# Mutating a nanobody against an ANTAR domain-containing protein

A lone tryptophan stood out in the binding site, its broad indole ring lying beside a helix rich in acidic side chains. The site belonged to an ANTAR domain-containing protein from Mycobacteriaceae, and the binder was a nanobody (VHH). All structures and binding effects described here were computed, and none was measured.

Target sequence: MTGMIDEGMEVAIPDLHLAQDKARLGDLDDAVASAWTAMHDSLSSGRCFWTGIATSVLVEALMQRGSEQDLDEAQTAIDRLASAPTEPGFVLNAITVLRLRTLLA

Starting binder: QVQLVESGGGLVQPGGRLRLSCAASGFTFEYANMQWYRQSPGTERELVAAIYSHLHMTDYGDSVKGRFTISRDNAKTTVYLEMNSLKPEDTATYYCSARYRRQQYWGRGTQVTVSS

In silico complex, binder last:
């Protein structure tokens, strides 16, 4: 268990955790900024597993802040996740897309 | 009235390159998220690349990552797709798209054909 966490964890996990904490506290500008940093790091690293998680965190922070532009950015991020190839048996991203589309509707 | 006009498509050999442009008008371009989609006959429309208004962050479909580059010029209200190392699988109609004020807008598309 510990070994799975050590590799590549410095890339996205601290910013994802920070974004969720800031959103819970209502610090929405910082939450969105941290979520974008996590998204950027996830995309740069090529780590597809974290892209679904980072997308979820970003979309939820954007929806909580809720400006018209925020909702447009959320929709674009969901559409990007929806077009990513899915490995057989890996349904997490598809479930995430469905959940996020429902929340954004 | 929102308008998106694609150009730069054509016939190219495998391994070749093309640059698509999309001239946009009728909305506040710098606030829009811009995308390129593509579609081949008998398939669903597929997102190729996106560029957000937020810091011009970019994202790519897995099949084009490393080969395609999206960019935008807010002063010219134009989005670009630089396509390198083209493969026959990239043959499709390419559509410019904009997400703006809770609406999605589409261009008419430009054909890209990669064939030997």

Residues were numbered sequentially along each chain, not by an antibody scheme. In the starting model, the binder's CDR2 loop lay against the target's tryptophan, Trp36, and reached across to target Arg80. CDR1 and CDR3 met the acidic helix, which carried Glu68, Asp72, Glu73 and Asp79. Each mutant was made from the best design so far and compared with it.

## 1. Y52R

The Y52R mutant was predicted to bind far less tightly than the starting design. Binder Tyr52, in CDR2, had rested against target Trp36, Glu73, Thr76 and Ala77 and hydrogen-bonded to the Ala77 backbone. With arginine there, no reliable complex emerged. A flexible, charged chain was probably a poor substitute for a flat ring between the helices.

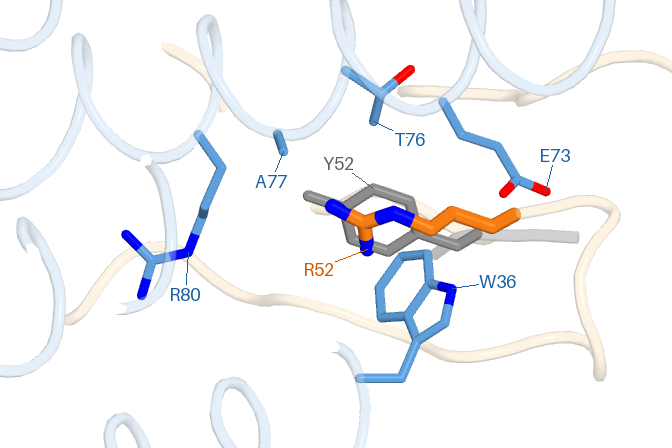
Y52R, with the old side chain in gray, the new one in orange, and target Trp36, Glu73, Thr76, Ala77 and Arg80 in blue. These views use one predicted model apiece and draw its polar contacts as dashes; the discussion ignores those that don't recur across predictions.

## 2. Q35T, R101Y and R102K

Q35T in CDR1, with R101Y and R102K in CDR3, sharply weakened predicted binding. Binder Gln35 had touched target Thr76, binder Arg101 had formed a salt bridge with target Glu68, and binder Arg102 had lain along target Glu68 and Leu71. The mutant could not be placed with confidence. Losing the salt bridge may have contributed, but the mutations were not separated.

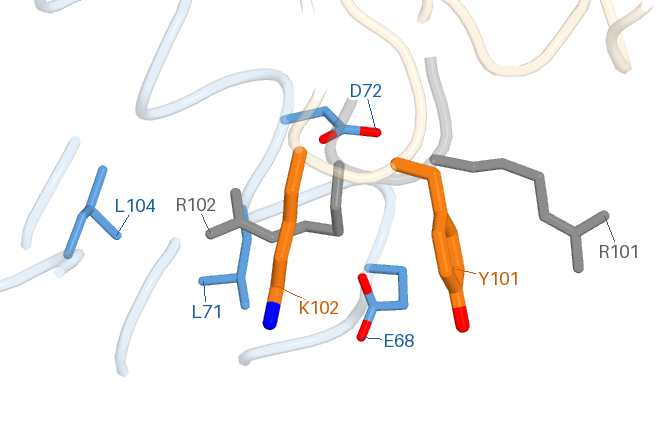
R101Y and R102K near target Glu68, Leu71, Asp72 and Leu104.

## 3. R102Y

The computed outcome for R102Y alone was a large loss. Besides its packing, binder Arg102 had hydrogen-bonded to the backbone of target Leu71, while its own backbone bonded to target Asp72. The mutant had no dependable binding mode, which suggested that a rigid ring fitted badly where arginine could bend.

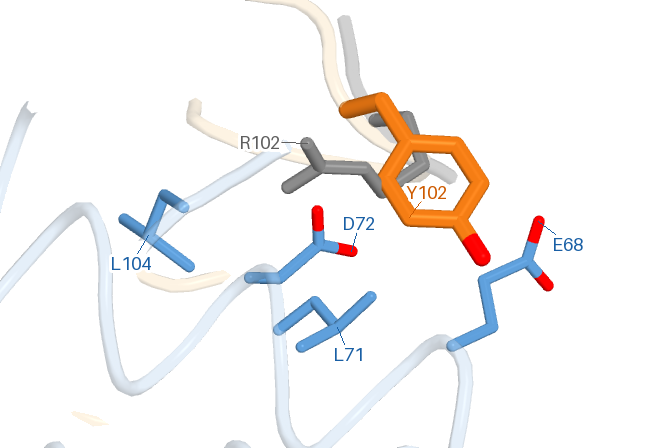
R102Y beside target Glu68, Leu71, Asp72 and Leu104.

## 4. Y52R, H54V and M57I

In a word, the prediction for Y52R with H54V and M57I was worse, and by a wide margin. Binder Tyr52, His54 and Met57 had all leaned on target Trp36, with the methionine also reaching target His40. No convincing complex remained. Y52R had been very damaging by itself, so little could be learned about the two branched replacements.

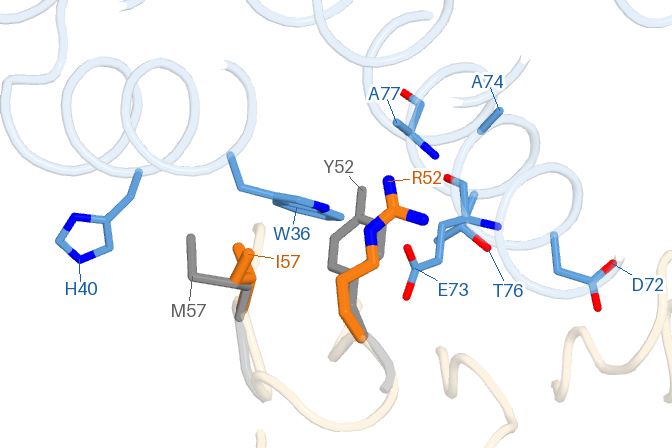
Y52R and M57I, overlaid on the earlier design's pose, near target Trp36, His40, Glu73 and Thr76.

## 5. R102V

The R102V mutant was expected to bind about as well as the starting design, which remained the best design so far. Binder Val102 still touched target Glu68 and Leu71 and kept its backbone hydrogen bond to target Asp72, though the bond to the Leu71 backbone disappeared. A positive charge here therefore seemed dispensable.

Elsewhere, binder Arg99 switched its salt bridge from target Asp72 to Asp79, which also gained a hydrogen bond from binder Tyr37. Binder Asn33 and His54 lost hydrogen bonds to target Thr76 and Glu73, respectively. These shifts may have roughly cancelled.

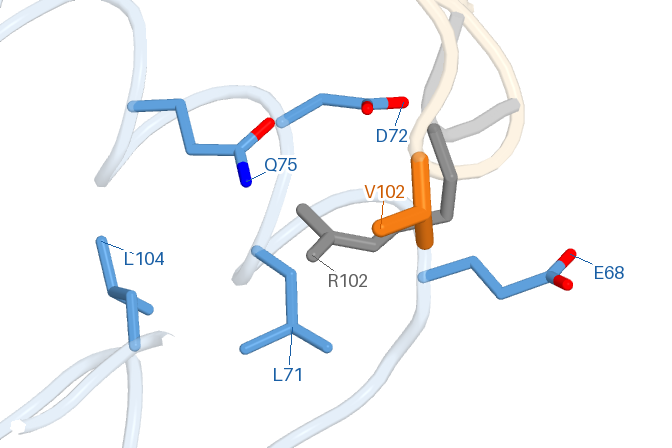
R102V among target Glu68, Leu71, Asp72, Gln75 and Leu104.

## 6. Y31N and D59T

Y31N in CDR1 and D59T in CDR2 together strengthened predicted binding, and both were carried forward. Binder residue 31 only grazed target Gln69, before and after. Binder Asp59 had touched target Leu43 and formed a salt bridge with target Arg80, whereas Thr59 simply rested against that arginine.

Binder Asp62 also lost its salt bridge to target Arg80, while the packing of binder Asn33 and the backbone bond of binder His54 to target Glu73 both lapsed. These losses did not explain the gain, and neither mutation could be credited alone.

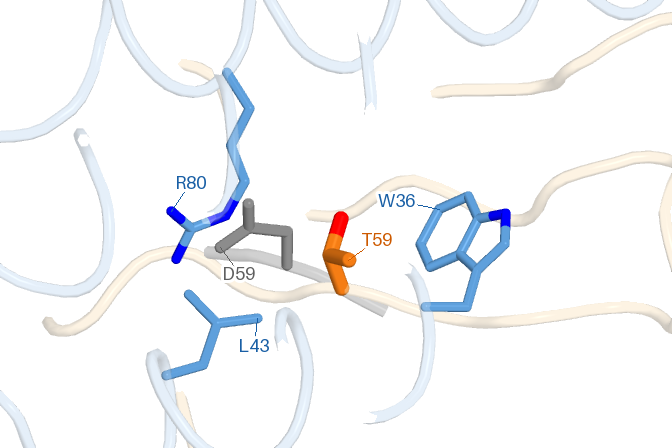
D59T with target Trp36, Leu43 and Arg80.

## 7. N33P, H56G and R99K

Against the best design so far, the modelled outcome for N33P, H56G and R99K was a gain, and all three were kept. Binder Pro33 replaced the asparagine's hydrogen bonds to target Asp72 and Thr76 with packing against the same residues. Binder Lys99 lay along target Asp72, Gln75 and Thr76 and paired its charge with Asp79, where the arginine had paired with Asp72. Binder residue 56 had no lasting contact in either form.

In CDR2, the backbones of Ser53 and His54 gained hydrogen bonds to target Glu73, and Tyr52 now met target Ala77 through packing, without its hydrogen bond. Proline may have steadied CDR1, though its share of the gain was unresolved.

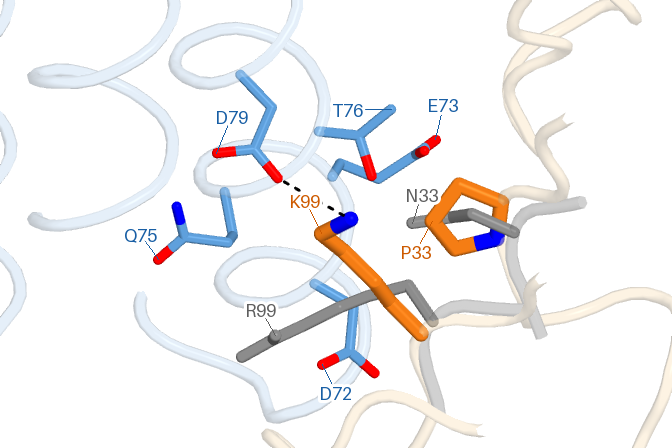
N33P and R99K along target Asp72, Glu73, Gln75, Thr76 and Asp79.

## 8. P33Y and Y100E

Put briefly, P33Y with Y100E was predicted to be much worse. Binder Pro33 had sat against target Asp72 and Thr76, while binder Tyr100 only brushed that aspartate. The mutant found no trustworthy placement. Tyrosine could have crowded the helix, or glutamate could have been repelled by its acidic face.

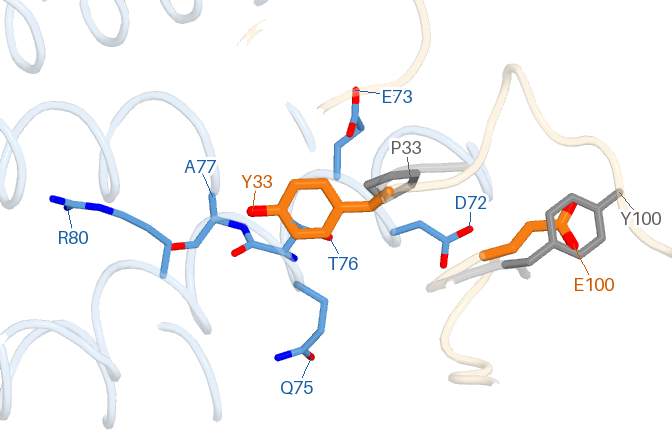
P33Y and Y100E, overlaid on the earlier design's pose, near target Asp72, Glu73 and Thr76.

## 9. N31H, P33S and K99R

The mutant carrying N31H, P33S and K99R was predicted to bind less tightly than the best design so far. Binder His31 kept the contact with target Gln69, and binder Arg99 matched the lysine's contacts, including the salt bridge to target Asp79. Binder Ser33 hydrogen-bonded to target Thr76 but gave up the proline's packing.

Binder Leu47 also left target Ser83. New polar contacts, from binder Gln35 to target Thr76 and from binder Tyr60 and Asp62 to target Arg80, did not make up the difference. Lost packing was a plausible but unisolated cause.

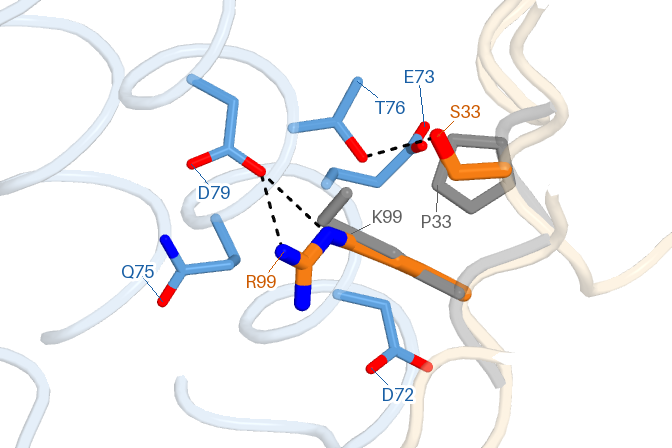
P33S and K99R beside target Asp72, Gln75, Thr76 and Asp79.

## 10. S53L, Y100Q and R102H

S53L in CDR2, combined with Y100Q and R102H in CDR3, greatly weakened modelled binding. Binder Ser53 had hydrogen-bonded to target Gln69 and Glu73. Binder Arg102 had engaged target Leu71, Asp72 and the Leu104 backbone, and binder Tyr100 had been peripheral. Leucine may have been too bulky for the serine's place, but there was no reliable structure in which to check this.

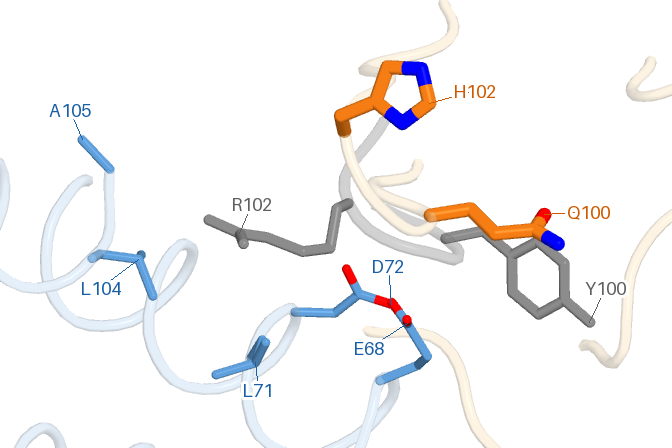
Y100Q and R102H, overlaid on the earlier design's pose, near target Glu68, Leu71, Asp72 and Leu104.

## 11. Y100W and R102P

The predicted result for Y100W with R102P was a heavy loss, and the binder's position became uncertain. Proline lacks an amide hydrogen, so at binder position 102 it could not donate a backbone hydrogen bond to target Asp72, a bond the tolerated valine had kept. That was one likely cause, although the larger ring at binder position 100 could also have interfered.

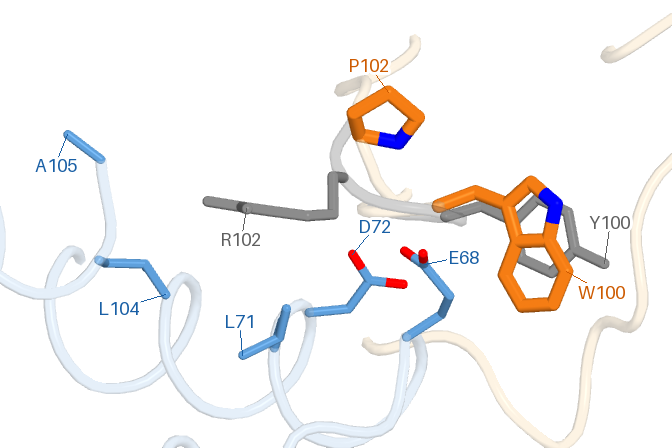
Y100W and R102P, overlaid on the earlier design's pose, near target Leu71, Asp72, Leu104 and Ala105.

## 12. Y52G and K99R

The short verdict on Y52G with K99R was far worse predicted binding, with no credible complex. Glycine removed the whole binder ring that had lain between target Trp36 and Thr76. Arginine at binder position 99 had still reached target Asp79 in mutant 9, making the missing ring the likelier cause.

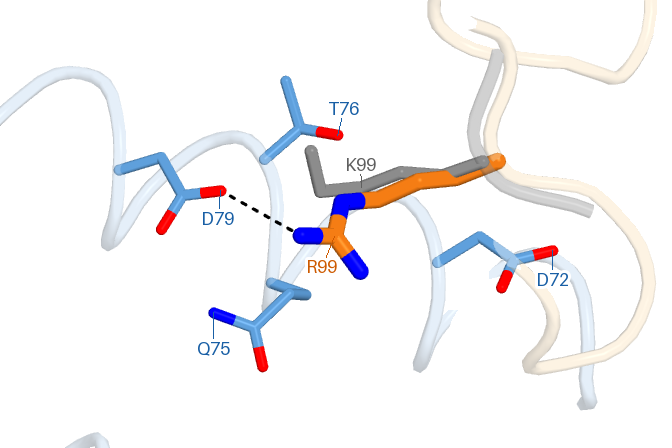
K99R with target Asp72, Gln75, Thr76 and Asp79.

## 13. Y52L and K99R

The mutant with Y52L and K99R was expected to bind far less tightly than the best design so far. Binder Leu52 still touched target Trp36 and Thr76 but no longer met Glu73 or Ala77, and binder Met57 lost contact with target Met39. Binder Arg99 preserved the lysine's contacts. This pointed toward position 52, where a smaller hydrophobic side chain apparently could not fill the tyrosine's space.

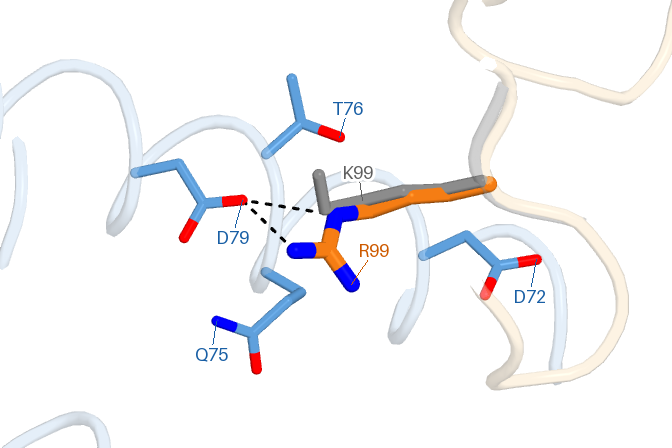
K99R in this mutant, alongside target Asp72, Gln75, Thr76 and Asp79.

## 14. N31S, P33R and S53R

N31S and P33R in CDR1, with S53R in CDR2, severely weakened computed binding. The replaced binder residues had lain against target Gln69, Asp72, Glu73 and Thr76, and the mutant had no well-defined position on the target. Although the arginines complemented the helix in charge, they probably lacked room where proline and serine had sat.

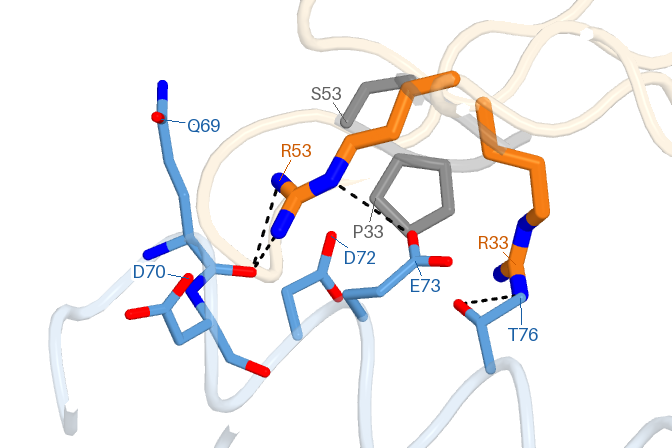
P33R and S53R near target Gln69, Asp70, Asp72, Glu73 and Thr76.

## 15. Q35G, H54W and T58I

For Q35G, H54W and T58I, the modelled outcome was a large loss. Binder His54 had rested on target Trp36 with its backbone bonded to target Glu73. Binder Gln35 and Thr58 had only skimmed target Thr76 and Leu43, respectively. No dependable complex was obtained. The larger ring may have disturbed CDR2, or glycine may have loosened the binder's fold.

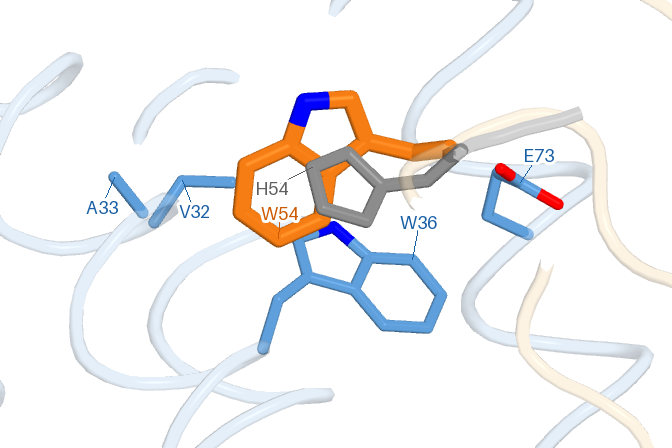
H54W, overlaid on the earlier design's pose, near target Val32, Ala33, Trp36 and Glu73.

## 16. K99I

One word covered the prediction for K99I: worse. Binder Ile99 retained the packing against target Asp72, Gln75 and Thr76 but could not form the salt bridge with Asp79. Binder Tyr60 gained a backbone bond to target Arg80, and binder Arg102 gained packing against target Leu104, without offsetting the loss. This single mutation suggested that the lysine's charge added something beyond its hydrocarbon stem.

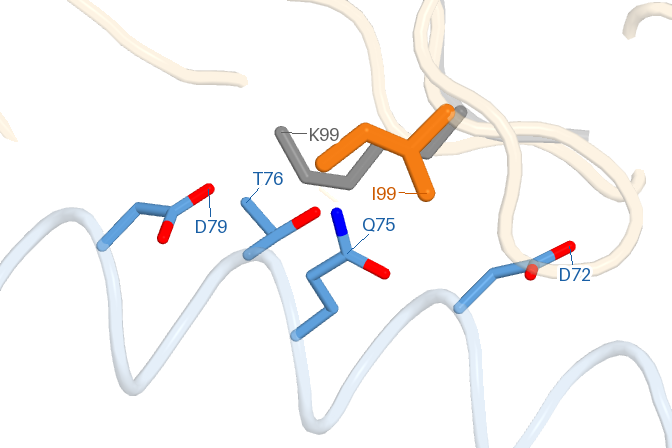
K99I beside target Asp72, Gln75, Thr76 and Asp79.

## 17. Y52F and Y100T

The mutant with Y52F and Y100T was predicted to bind much less tightly than the best design so far, and it docked differently. Binder Phe52 lay on target Leu25, Val57, Glu60 and Ala61 instead of the Trp36 patch, and binder Thr100 grazed target Leu103. The hydroxyl of binder Tyr52 might have helped set the original orientation, but Y100T could also have caused the move.

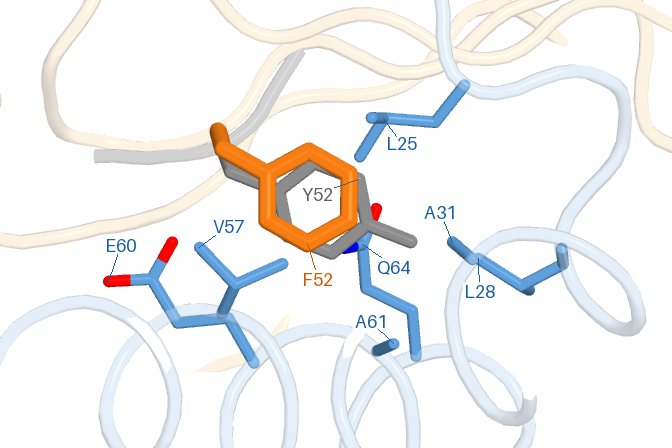
Y52F, with the earlier binder overlaid on the mutant's pose, near target Leu25, Val57, Glu60 and Ala61.

## 18. S53A

The CDR2 mutation S53A strengthened predicted binding and was carried forward. Binder Ala53 gave up the serine's side-chain hydrogen bonds to target Gln69 and Glu73, packed against Gln69 instead, and kept its backbone bond to Glu73. Binder Asn31 lost its packing against target Gln69. A hydroxyl must shed water to enter an interface, and here its bonds may not have repaid that cost, leaving a methyl group the better fit.

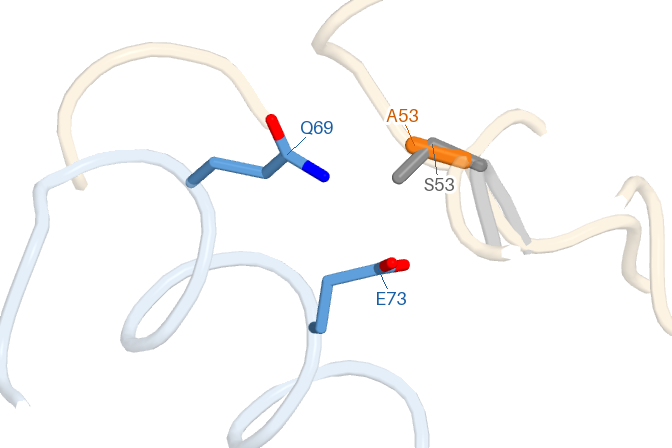
S53A next to target Gln69 and Glu73.

## 19. K99E and Y100R

Relative to the best design so far, the computed outcome for K99E with Y100R was a steep loss, and the binder could not be reliably positioned. Glutamate put a negative charge where binder Lys99 had lain against target Asp72 and paired with Asp79, so repulsion was likely. Arginine at binder position 100, previously a marginal contact, did not rescue the mutant and may have carried its own cost.

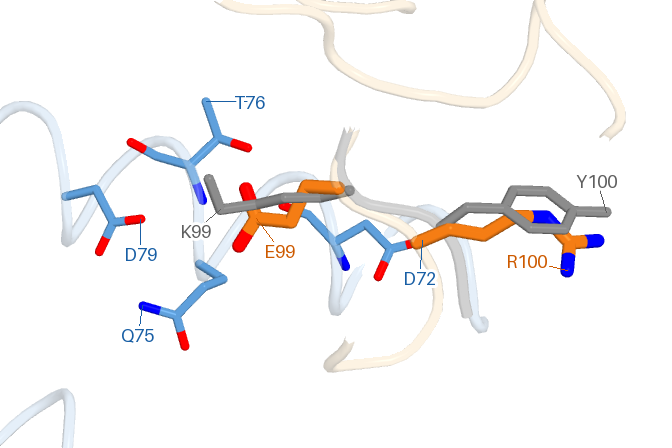
K99E and Y100R, overlaid on the earlier design's pose, near target Asp72, Gln75, Thr76 and Asp79.

## The resulting design

The best design overall was mutant 18, which carried Y31N, N33P, S53A, H56G, D59T and R99K. It was predicted to bind far better than the starting design, and its interface was modelled with confidence.

Final binder: QVQLVESGGGLVQPGGRLRLSCAASGFTFENAPMQWYRQSPGTERELVAAIYAHLGMTTYGDSVKGRFTISRDNAKTTVYLEMNSLKPEDTATYYCSAKYRRQQYWGRGTQVTVSS

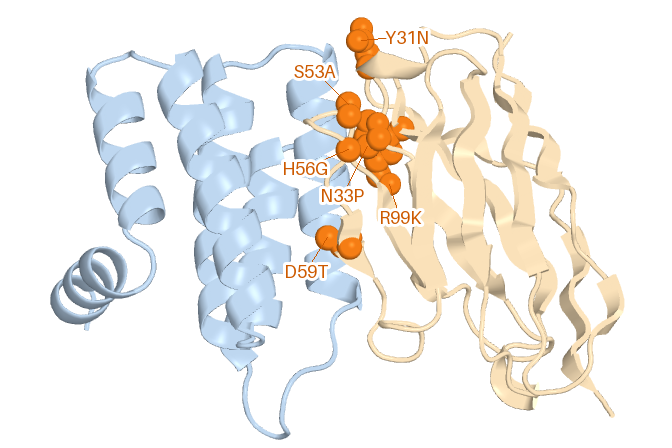
The whole final complex, with the target in pale blue, the binder in pale orange, and side chains that differ from the start as orange spheres.

## What this target wanted from a binder

Around target Trp36, the predictions favored a CDR2 patch of binder Tyr52, His54 and Met57. Every mutant lacking Tyr52 fared far worse, although only arginine was tested there alone. Close to the acidic helix they favored compact side chains: alanine at binder position 53, supported by a single mutation, and proline at 33, supported only in combination.

In CDR3, they favored a long, positive side chain at binder position 99 that could reach target Asp79. Binder position 102 accepted arginine or valine but not tyrosine. The final interface also rested on backbone hydrogen bonds, from binder residues 53 and 54 to target Glu73 and from 101 and 102 to target Asp72. At target Arg80, packing by binder Leu47 and Thr59 sufficed without a salt bridge.

Mostly on the evidence of combined mutations, the predictions disfavored bulky replacements at binder positions 33, 53 and 54, acidic residues at 99 and 100, and proline at 102. Positive charge appeared to help against this acidic surface only where the side chain also fitted.